# A minibinder against Pedomonas dihydroneopterin aldolase

The target is dihydroneopterin aldolase, an enzyme of folate biosynthesis, from Pedomonas. The chain shown may be one domain of the protein.

Target sequence: MTSSPTPLTGDVSSHSVNTTRRVFVRDLVVDAELGVLDSEKGRTQRVRLNLDVMTDASRPHHDEIGNVLCYAELADGMRRILASRHINLVETIADEIAAFTLGYPQALTVTVRVEKLDAVEGTEAVGVEITRTRNI

The site is mostly helical. On the target, Ile81, Ala99, Phe100 and Tyr104 offer nonpolar surface, alongside the charged Glu73, Arg80, Arg85, Asp95, Glu96 and Arg132.

Starting binder: QKEGDKDLFRSWARNLRKKGMSPEEAKQFLKNFHQGVLESGVEDGAEDRAEAIEEVYEELKAQ

Structure prediction before any mutation:
């Protein structure tokens, strides 16, 4: 080999940086009022929530909670949405959770799964999953 | 469901205020939420949400 090899482009950066951080809430189960059937009105049923948020991590967090998207706040917000009123569709629940989450400036992409655990006999769960990305 | 919307927005806004956001910043958070719901095609209750946001904002300013 010759004495002057070409450096590898982009492979040998002298430092690295975070670009994104994924924050999540896994398997939050709540009792909520939802559904369009008469048998669903005036009572709660079990709903399972999963939230996955790709966040902007380009700034250092400095080990300070104020610098990151807090998963406890996300969980609290989801509980409050489901406690606010009777909501007819799991799709609406998913859309509201996504809209709430994207209110945080750090949130770039949100995936929300909403499952009814007791709706269809013989199933573990039925529901929807959506992904919403911030428009820039 | 106007009262449910106001209770939800009030609880979020108060939490944001505790974290140091101004009343105006908390209002903008609620407006962003409202716009996101509208963009999903959920138009039922849109006027009630808009009214609830303004009522909560006035409450925050009065504190």
């Amino acid at each position: 080999m010759t004495s002057s090899p070409t450096p590898l482009t982009g492979d040998v950066s002298s430092h690295s940086v975070n670009t994104t951080r994924r924050v999540f809430v896994r398997d939050l189960v709540v009792d909520a009022e939802l559904g369009v059937l008469d048998s669903e009105k005036g009572r709660t049923q079990r709903v399972r929530l999963n939230l996955d948020v790709m966040t902007d991590a380009s700034r250092p967090h400095h080990d300070e909670i104020g610098n990151v998207l807090c998963y406890a706040e996300l969980a609290d917000g989801m509980r409050r949405i489901l406690a606010s009123r009777h909501i007819n569709l799991v799709e609406t629940i998913a859309d509201e959770i996504a809209a709430f989450t994207l209110g945080y400036p750090q949130a770039l992409t949100v995936t929300v799964r909403v499952e009814k655990l007791d709706a269809v006999e013989g199933t573990e769960a039925v529901g929807v999953e959506i992904t919403r990305t911030r428009n820039i | 469901q106007k009262e449910g919307d106001k209770d939800l927005f009030r609880s979020w806004a108060r939490n944001l205020r505790k974290k140091g956001m101004s009343p105006e910043e908390a209002k903008q958070f609620l407006k962003n939420f409202h716009q996101g719901v509208l963009e999903s095609g959920v138009e039922d209750g849109a006027e009630d949400r808009a009214e609830a946001i303004e009522e909560v904002y006035e409450e925050l300013k009065a504190q």

This 63-residue minibinder meets the site mainly through helices 1 and 2. All structures and binding outcomes here come from calculation, and none has been measured. Each candidate is made from, and compared with, the template, meaning the best design so far. Mutations always refer to the binder.

## The two contact helices

Ser11Thr/Phe33Leu is predicted to be strongly deleterious. In the template, Ser11 on helix 1 hydrogen-bonds to target Arg80, while Phe33 on helix 2 lies against target Glu96, Ala99 and Phe100. Leucine may fill that space less well than a ring, but the candidate cannot be placed reliably and neither mutation is isolated.

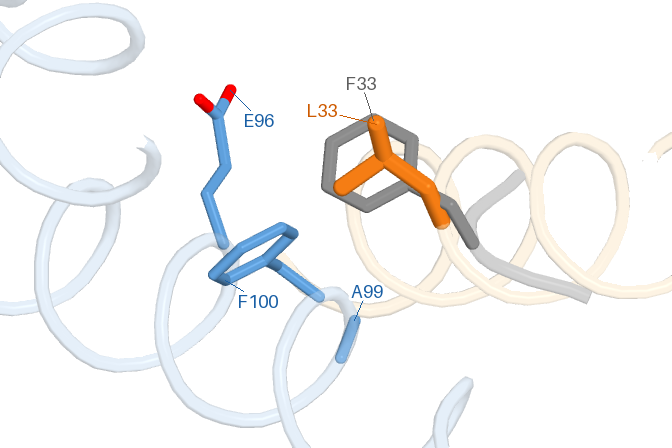
Phe33Leu beside target Glu96, Ala99 and Phe100, with the old side chain gray, the new one orange and target residues blue. The close-ups each come from a single predicted structure, whose polar contacts are dashed; the text follows the consensus of the predictions, so the two can differ.

Ser11Ala/Val37Tyr is predicted to weaken binding greatly. Alanine lacks the hydroxyl that bonds to target Arg80, and tyrosine adds bulk on helix 2 where Val37 only grazes target Glu96 and Ala99. Either could matter, since no dependable binding mode emerges.

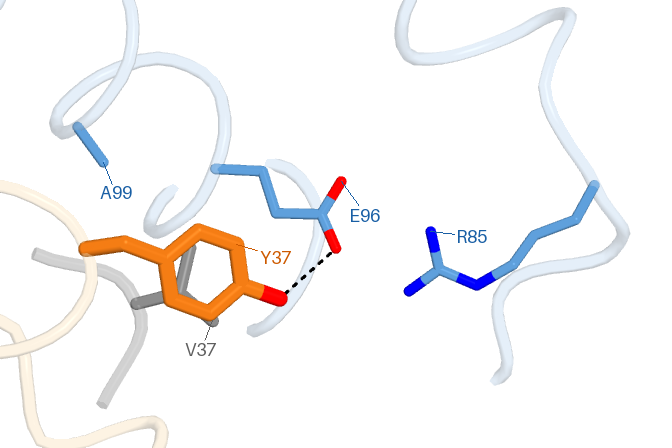
Val37Tyr with target Arg85, Glu96 and Ala99.

Asn15Gly/Gly36Ala is inferior by the score. Asn15 on helix 1 only brushes target Glu73, whereas the Gly36 backbone on helix 2 hydrogen-bonds to target Arg132. A new glycine could loosen helix 1, or a methyl group could crowd the approach to Arg132, but the candidate's placement is too uncertain to tell.

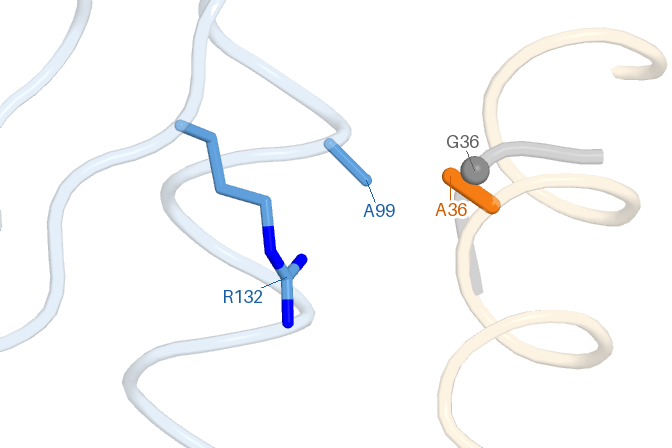
Gly36Ala with target Ala99 and Arg132.

Gly4Gln/Val37Leu is predicted to be beneficial and becomes the template. On helix 1, Gln4 makes only glancing contact with target Ser84 and Arg85. Leu37 reaches farther than valine and settles against target Asp95, Glu96 and Ala99. Binder Glu39 gains a salt bridge to target Arg132 and binder Val42 meets Asp95, while Ser11 loses its hydrogen bond to Arg80. Fuller packing along helix 2 is a plausible cause, though the credit belongs to the pair.

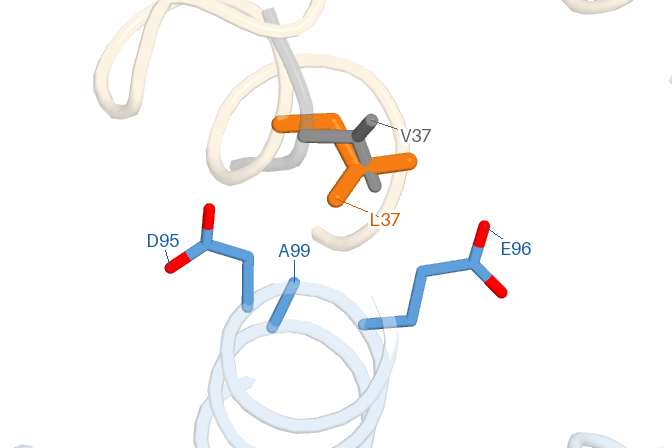
Val37Leu with target Asp95, Glu96 and Ala99.

## The aromatic residues and their neighbors

Trp12Ile/Phe33Leu is predicted to destabilize the complex severely. Trp12 on helix 1 covers target Ile81 and Phe100, and Phe33 meets Phe100 from helix 2. Trading both rings for smaller side chains probably leaves this patch poorly covered, although the model offers no trustworthy arrangement to inspect.

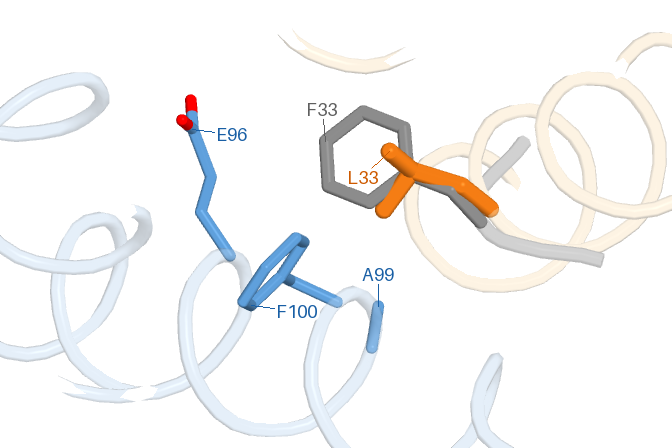
Phe33Leu with target Glu96, Ala99 and Phe100.

Leu16Thr is predicted to weaken binding. Leu16 on helix 1 has just a light contact with target Tyr104, and threonine keeps no consistent contact at all. So small a loss may not be the whole explanation, as threonine is also more polar and less suited to a helix.

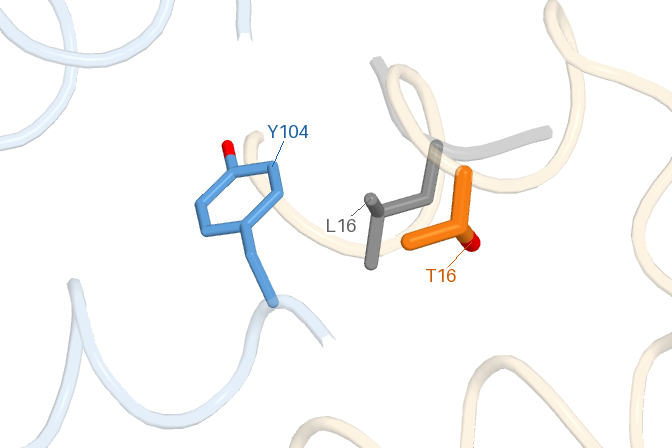
Leu16Thr with target Tyr104.

By the score, Phe33Asn/Glu39Asp is far inferior. Asparagine puts a small polar group where the ring lay against target Ala99 and Phe100, and aspartate shortens the side chain that paired with target Arg132. With no reliable model of the complex, their effects cannot be separated.

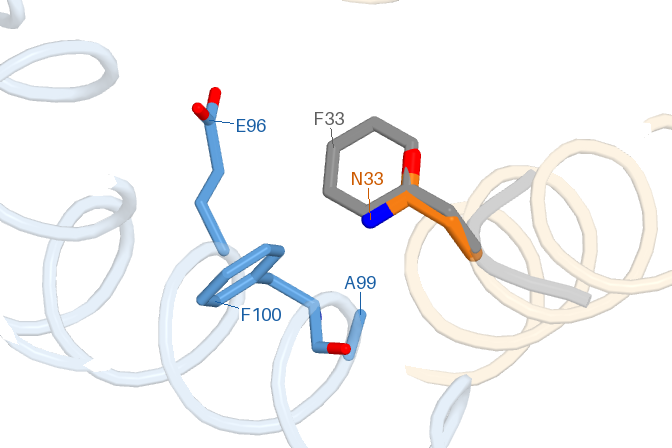
Phe33Asn with target Glu96, Ala99 and Phe100.

Asn15Lys/Phe29Trp is predicted to be highly deleterious. In the current template Asn15 hydrogen-bonds to target Asp76, and lysine turns this into a salt bridge. On helix 2, Trp29 keeps the contacts of Phe29 with target Phe100 and Gly103 and bonds to the Gly103 backbone, but loses Tyr104. Binder Gly36 and Glu39 both release target Arg132. The new polar contacts apparently fail to make up for a disturbed helix 2.

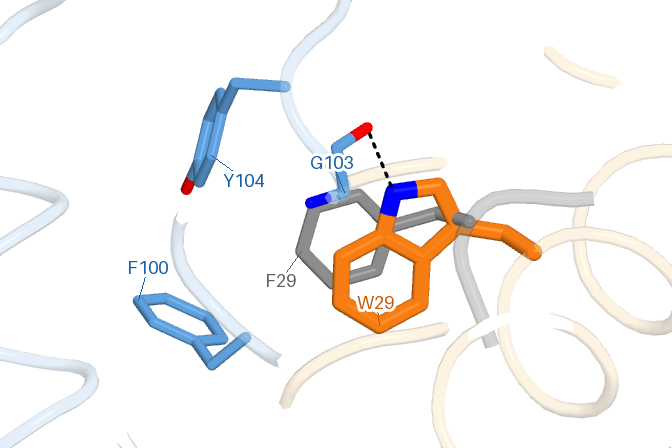
Phe29Trp with target Phe100, Gly103 and Tyr104.

For Leu8Phe/Phe33Met, the prediction is much weaker binding. A ring replaces the helix 1 leucine that rests on target Arg80, and a flexible chain replaces the ring beside target Phe100. The binder again has no convincing placement. Every replacement of Phe33 has fared badly, though always with a second mutation.

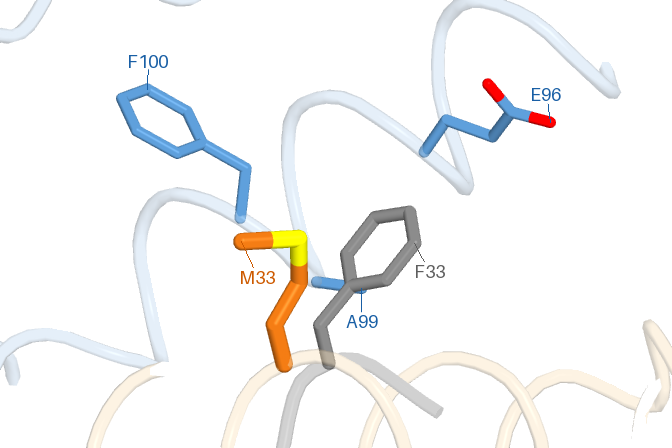
Phe33Met with target Glu96, Ala99 and Phe100.

## Around the target's arginines

Ser11Phe is predicted to destabilize the complex. Both serine and phenylalanine lie against target Arg80, so the larger side chain finds no new partner. The contacts do not explain the decline.

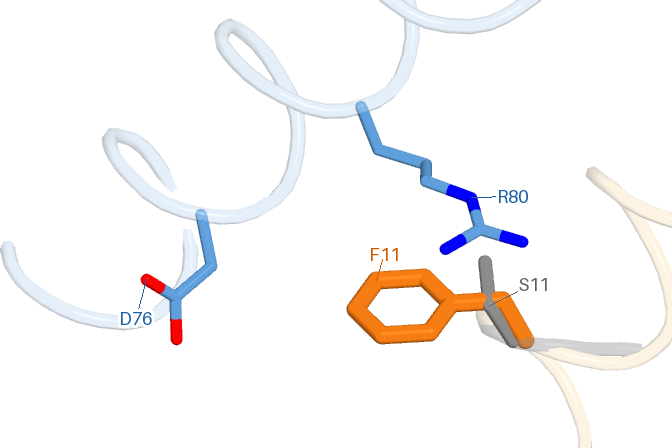
Ser11Phe with target Asp76 and Arg80.

Ser11Glu/Ser40Asn is inferior to the template by the score. Glu11 adds a salt bridge to target Arg80. On helix 2, Asn40 keeps the hydrogen bond Ser40 made to target Arg132, but leans on that arginine instead of Asp95. The Gly36 backbone bond and Glu39 salt bridge to Arg132 both disappear, and these losses may outweigh the new charge pair.

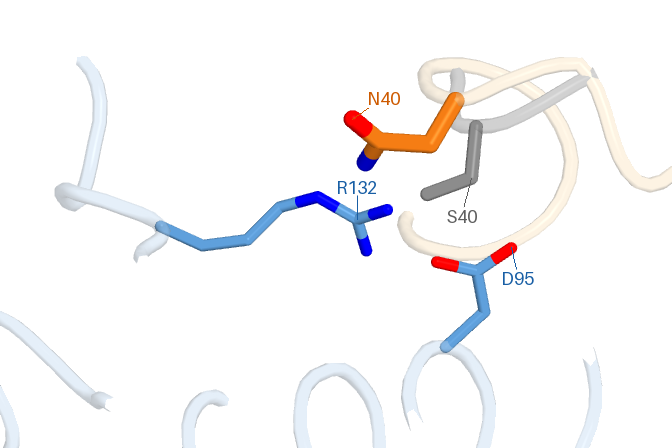
Ser40Asn with target Asp95 and Arg132.

Asp5Phe is predicted to strengthen binding greatly, and it joins Gln4 and Leu37 in the template. Asp5, early in helix 1, has no lasting contact with the target, whereas Phe5 rests against target Arg85. Binder Leu8 also picks up target Ser84, while the Glu39 salt bridge to Arg132 is lost. An arginine offers a long aliphatic stem and a flat charged tip, both good partners for an aromatic ring, which likely explains the gain.

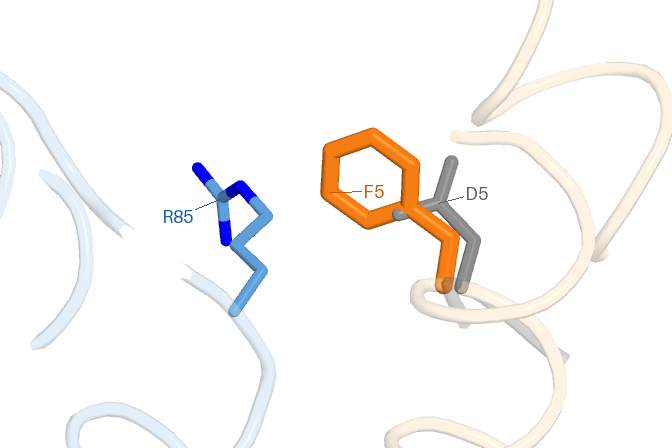
Asp5Phe with target Arg85.

## The surface around target Phe100

Trp12Ile alone is predicted to be strongly deleterious. Isoleucine still reaches target Phe100 but no longer Ile81. Binder Lys19 loses its salt bridge to target Glu73 and Leu37 leaves Asp95, although Ser11 regains its hydrogen bond to Arg80. The broad indole seems to span the patch and seat the binder in a way the smaller side chain cannot.

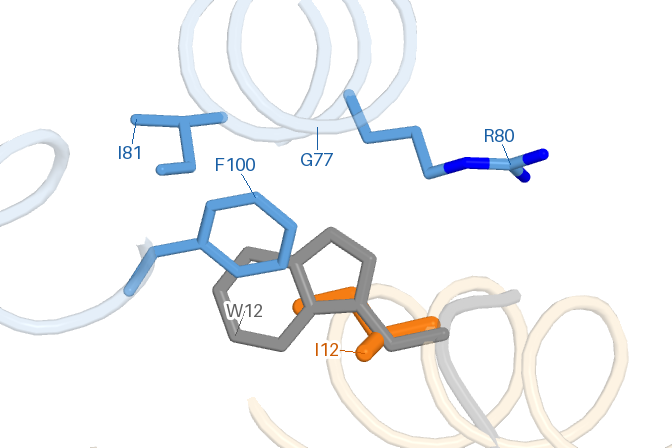
Trp12Ile with target Gly77, Arg80, Ile81 and Phe100.

Lys19Arg/Phe29Tyr is far inferior by the score. Arg19 on helix 1 preserves the salt bridge to target Glu73 and adds a hydrogen bond to the target Val68 backbone. Tyr29 retains the packing against target Phe100, Gly103 and Tyr104 and bonds to the Phe100 backbone. Binder Leu8 slips off target Ser84, but that hardly accounts for so large a drop. Here, extra hydrogen bonds are a poor guide to the outcome.

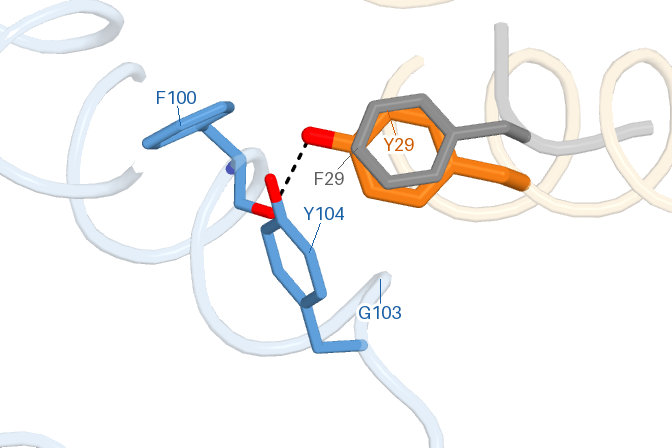
Phe29Tyr with target Phe100, Gly103 and Tyr104.

Gln1Ala/Trp12Ala is predicted to destabilize the complex greatly. Ala12 touches target Phe100 but, like isoleucine, misses Ile81. Helix 1 appears to shift: Ala1 rests on target Arg85, which Gln1 only skimmed, while Phe5 loses it. Binder Leu8 trades target Ser84 for Phe100, Gln4 meets Ser84, Ser11 bonds to target Asp76, and Lys19 stops packing against Glu73. Given the Trp12Ile result, the missing indole is the likelier cause.

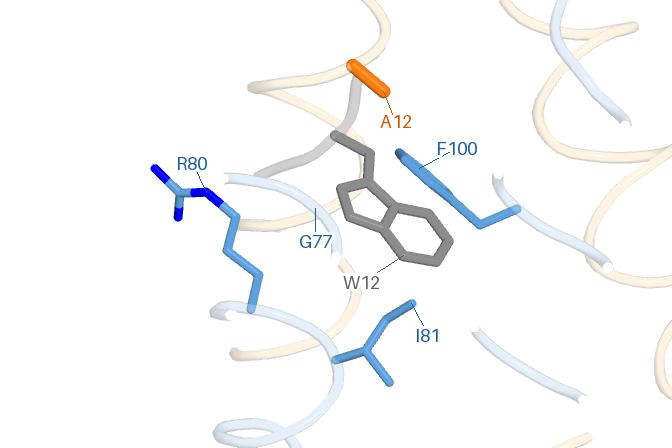
Trp12Ala with target Gly77, Arg80, Ile81 and Phe100.

## The binder's N terminus and loops

Gln1Ala by itself is predicted to be neutral, and the template is unchanged. Only the faint contact with target Arg85 disappears. This supports attributing the previous loss to Trp12Ala.

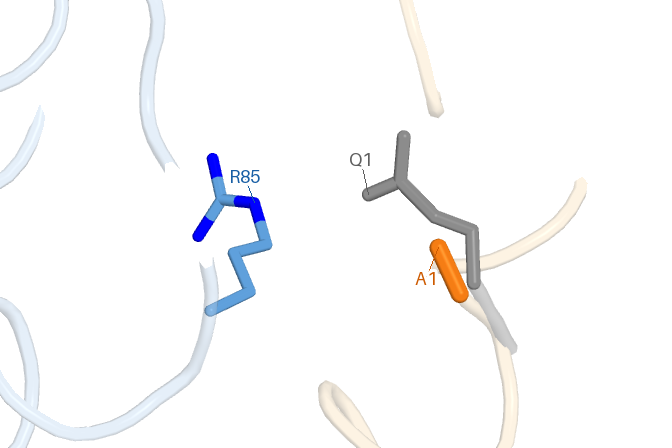
Gln1Ala with target Arg85.

Gln1Ala/Gly45Ala is also about level by the score and is not carried forward. Ala1 again gives up the light touch on target Arg85, and loop position 45 makes no sustained target contact as either glycine or alanine.

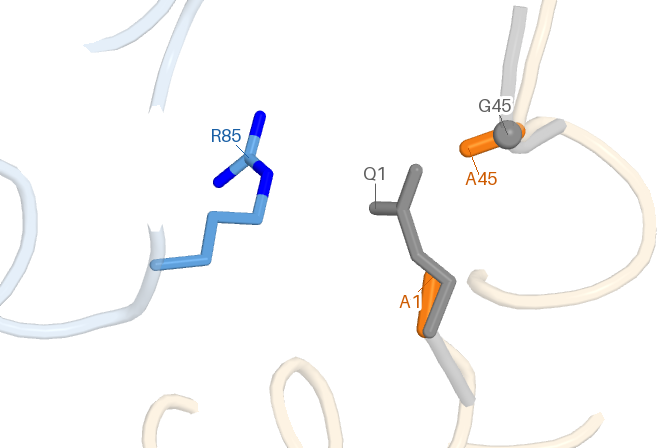
The Gln1Ala/Gly45Ala candidate near target Arg85.

## What the target asks of a binder

The best design is Gly4Gln/Asp5Phe/Val37Leu. It is far superior to the start by the score, and its interface is modelled with confidence.

Final binder: QKEQFKDLFRSWARNLRKKGMSPEEAKQFLKNFHQGLLESGVEDGAEDRAEAIEEVYEELKAQ

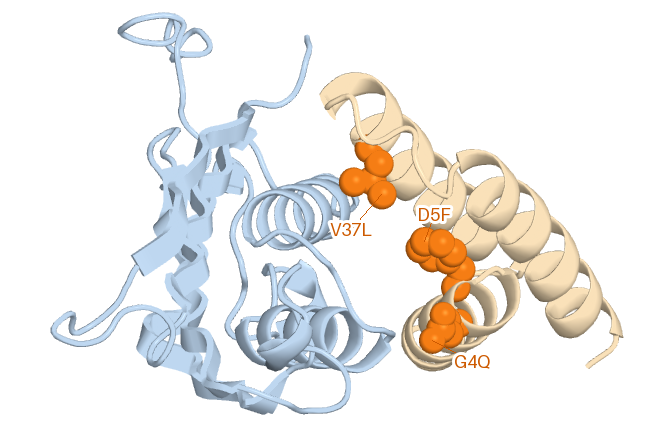
The whole final complex, with the target pale blue, the binder pale orange and the side chains that differ from the start as orange spheres.

The predictions favor broad nonpolar coverage of target Ile81 and Phe100. Binder Trp12 has the clearest support, since both smaller replacements lose Ile81 and fare much worse. Phenylalanines at binder positions 29 and 33 complete the cluster around Phe100, and keeping them is favored, although they were changed only in pairs.

Along helix 1, the predictions favor an aromatic ring at position 5 against target Arg85, where Gln4 also rests in the final model. Leu8 covers target Arg80, Ile81 and Ser84, and Lys19 supplies a positive charge for Glu73. Serine is preferred to phenylalanine at position 11, and leucine to threonine at 16. Along helix 2, the favored arrangement has Leu37 against target Asp95, Glu96 and Ala99, with the small Ser40 bonding to Arg132 and the loop residue Val42 beside Asp95. Positions 1 and 45 tolerate alanine.

The predictions argue against shrinking the central aromatic side chains, and against giving up existing contacts for new polar ones. Several candidates gain a salt bridge or hydrogen bond yet are predicted to bind more weakly, while both accepted candidates add nonpolar packing where the binder had little or none.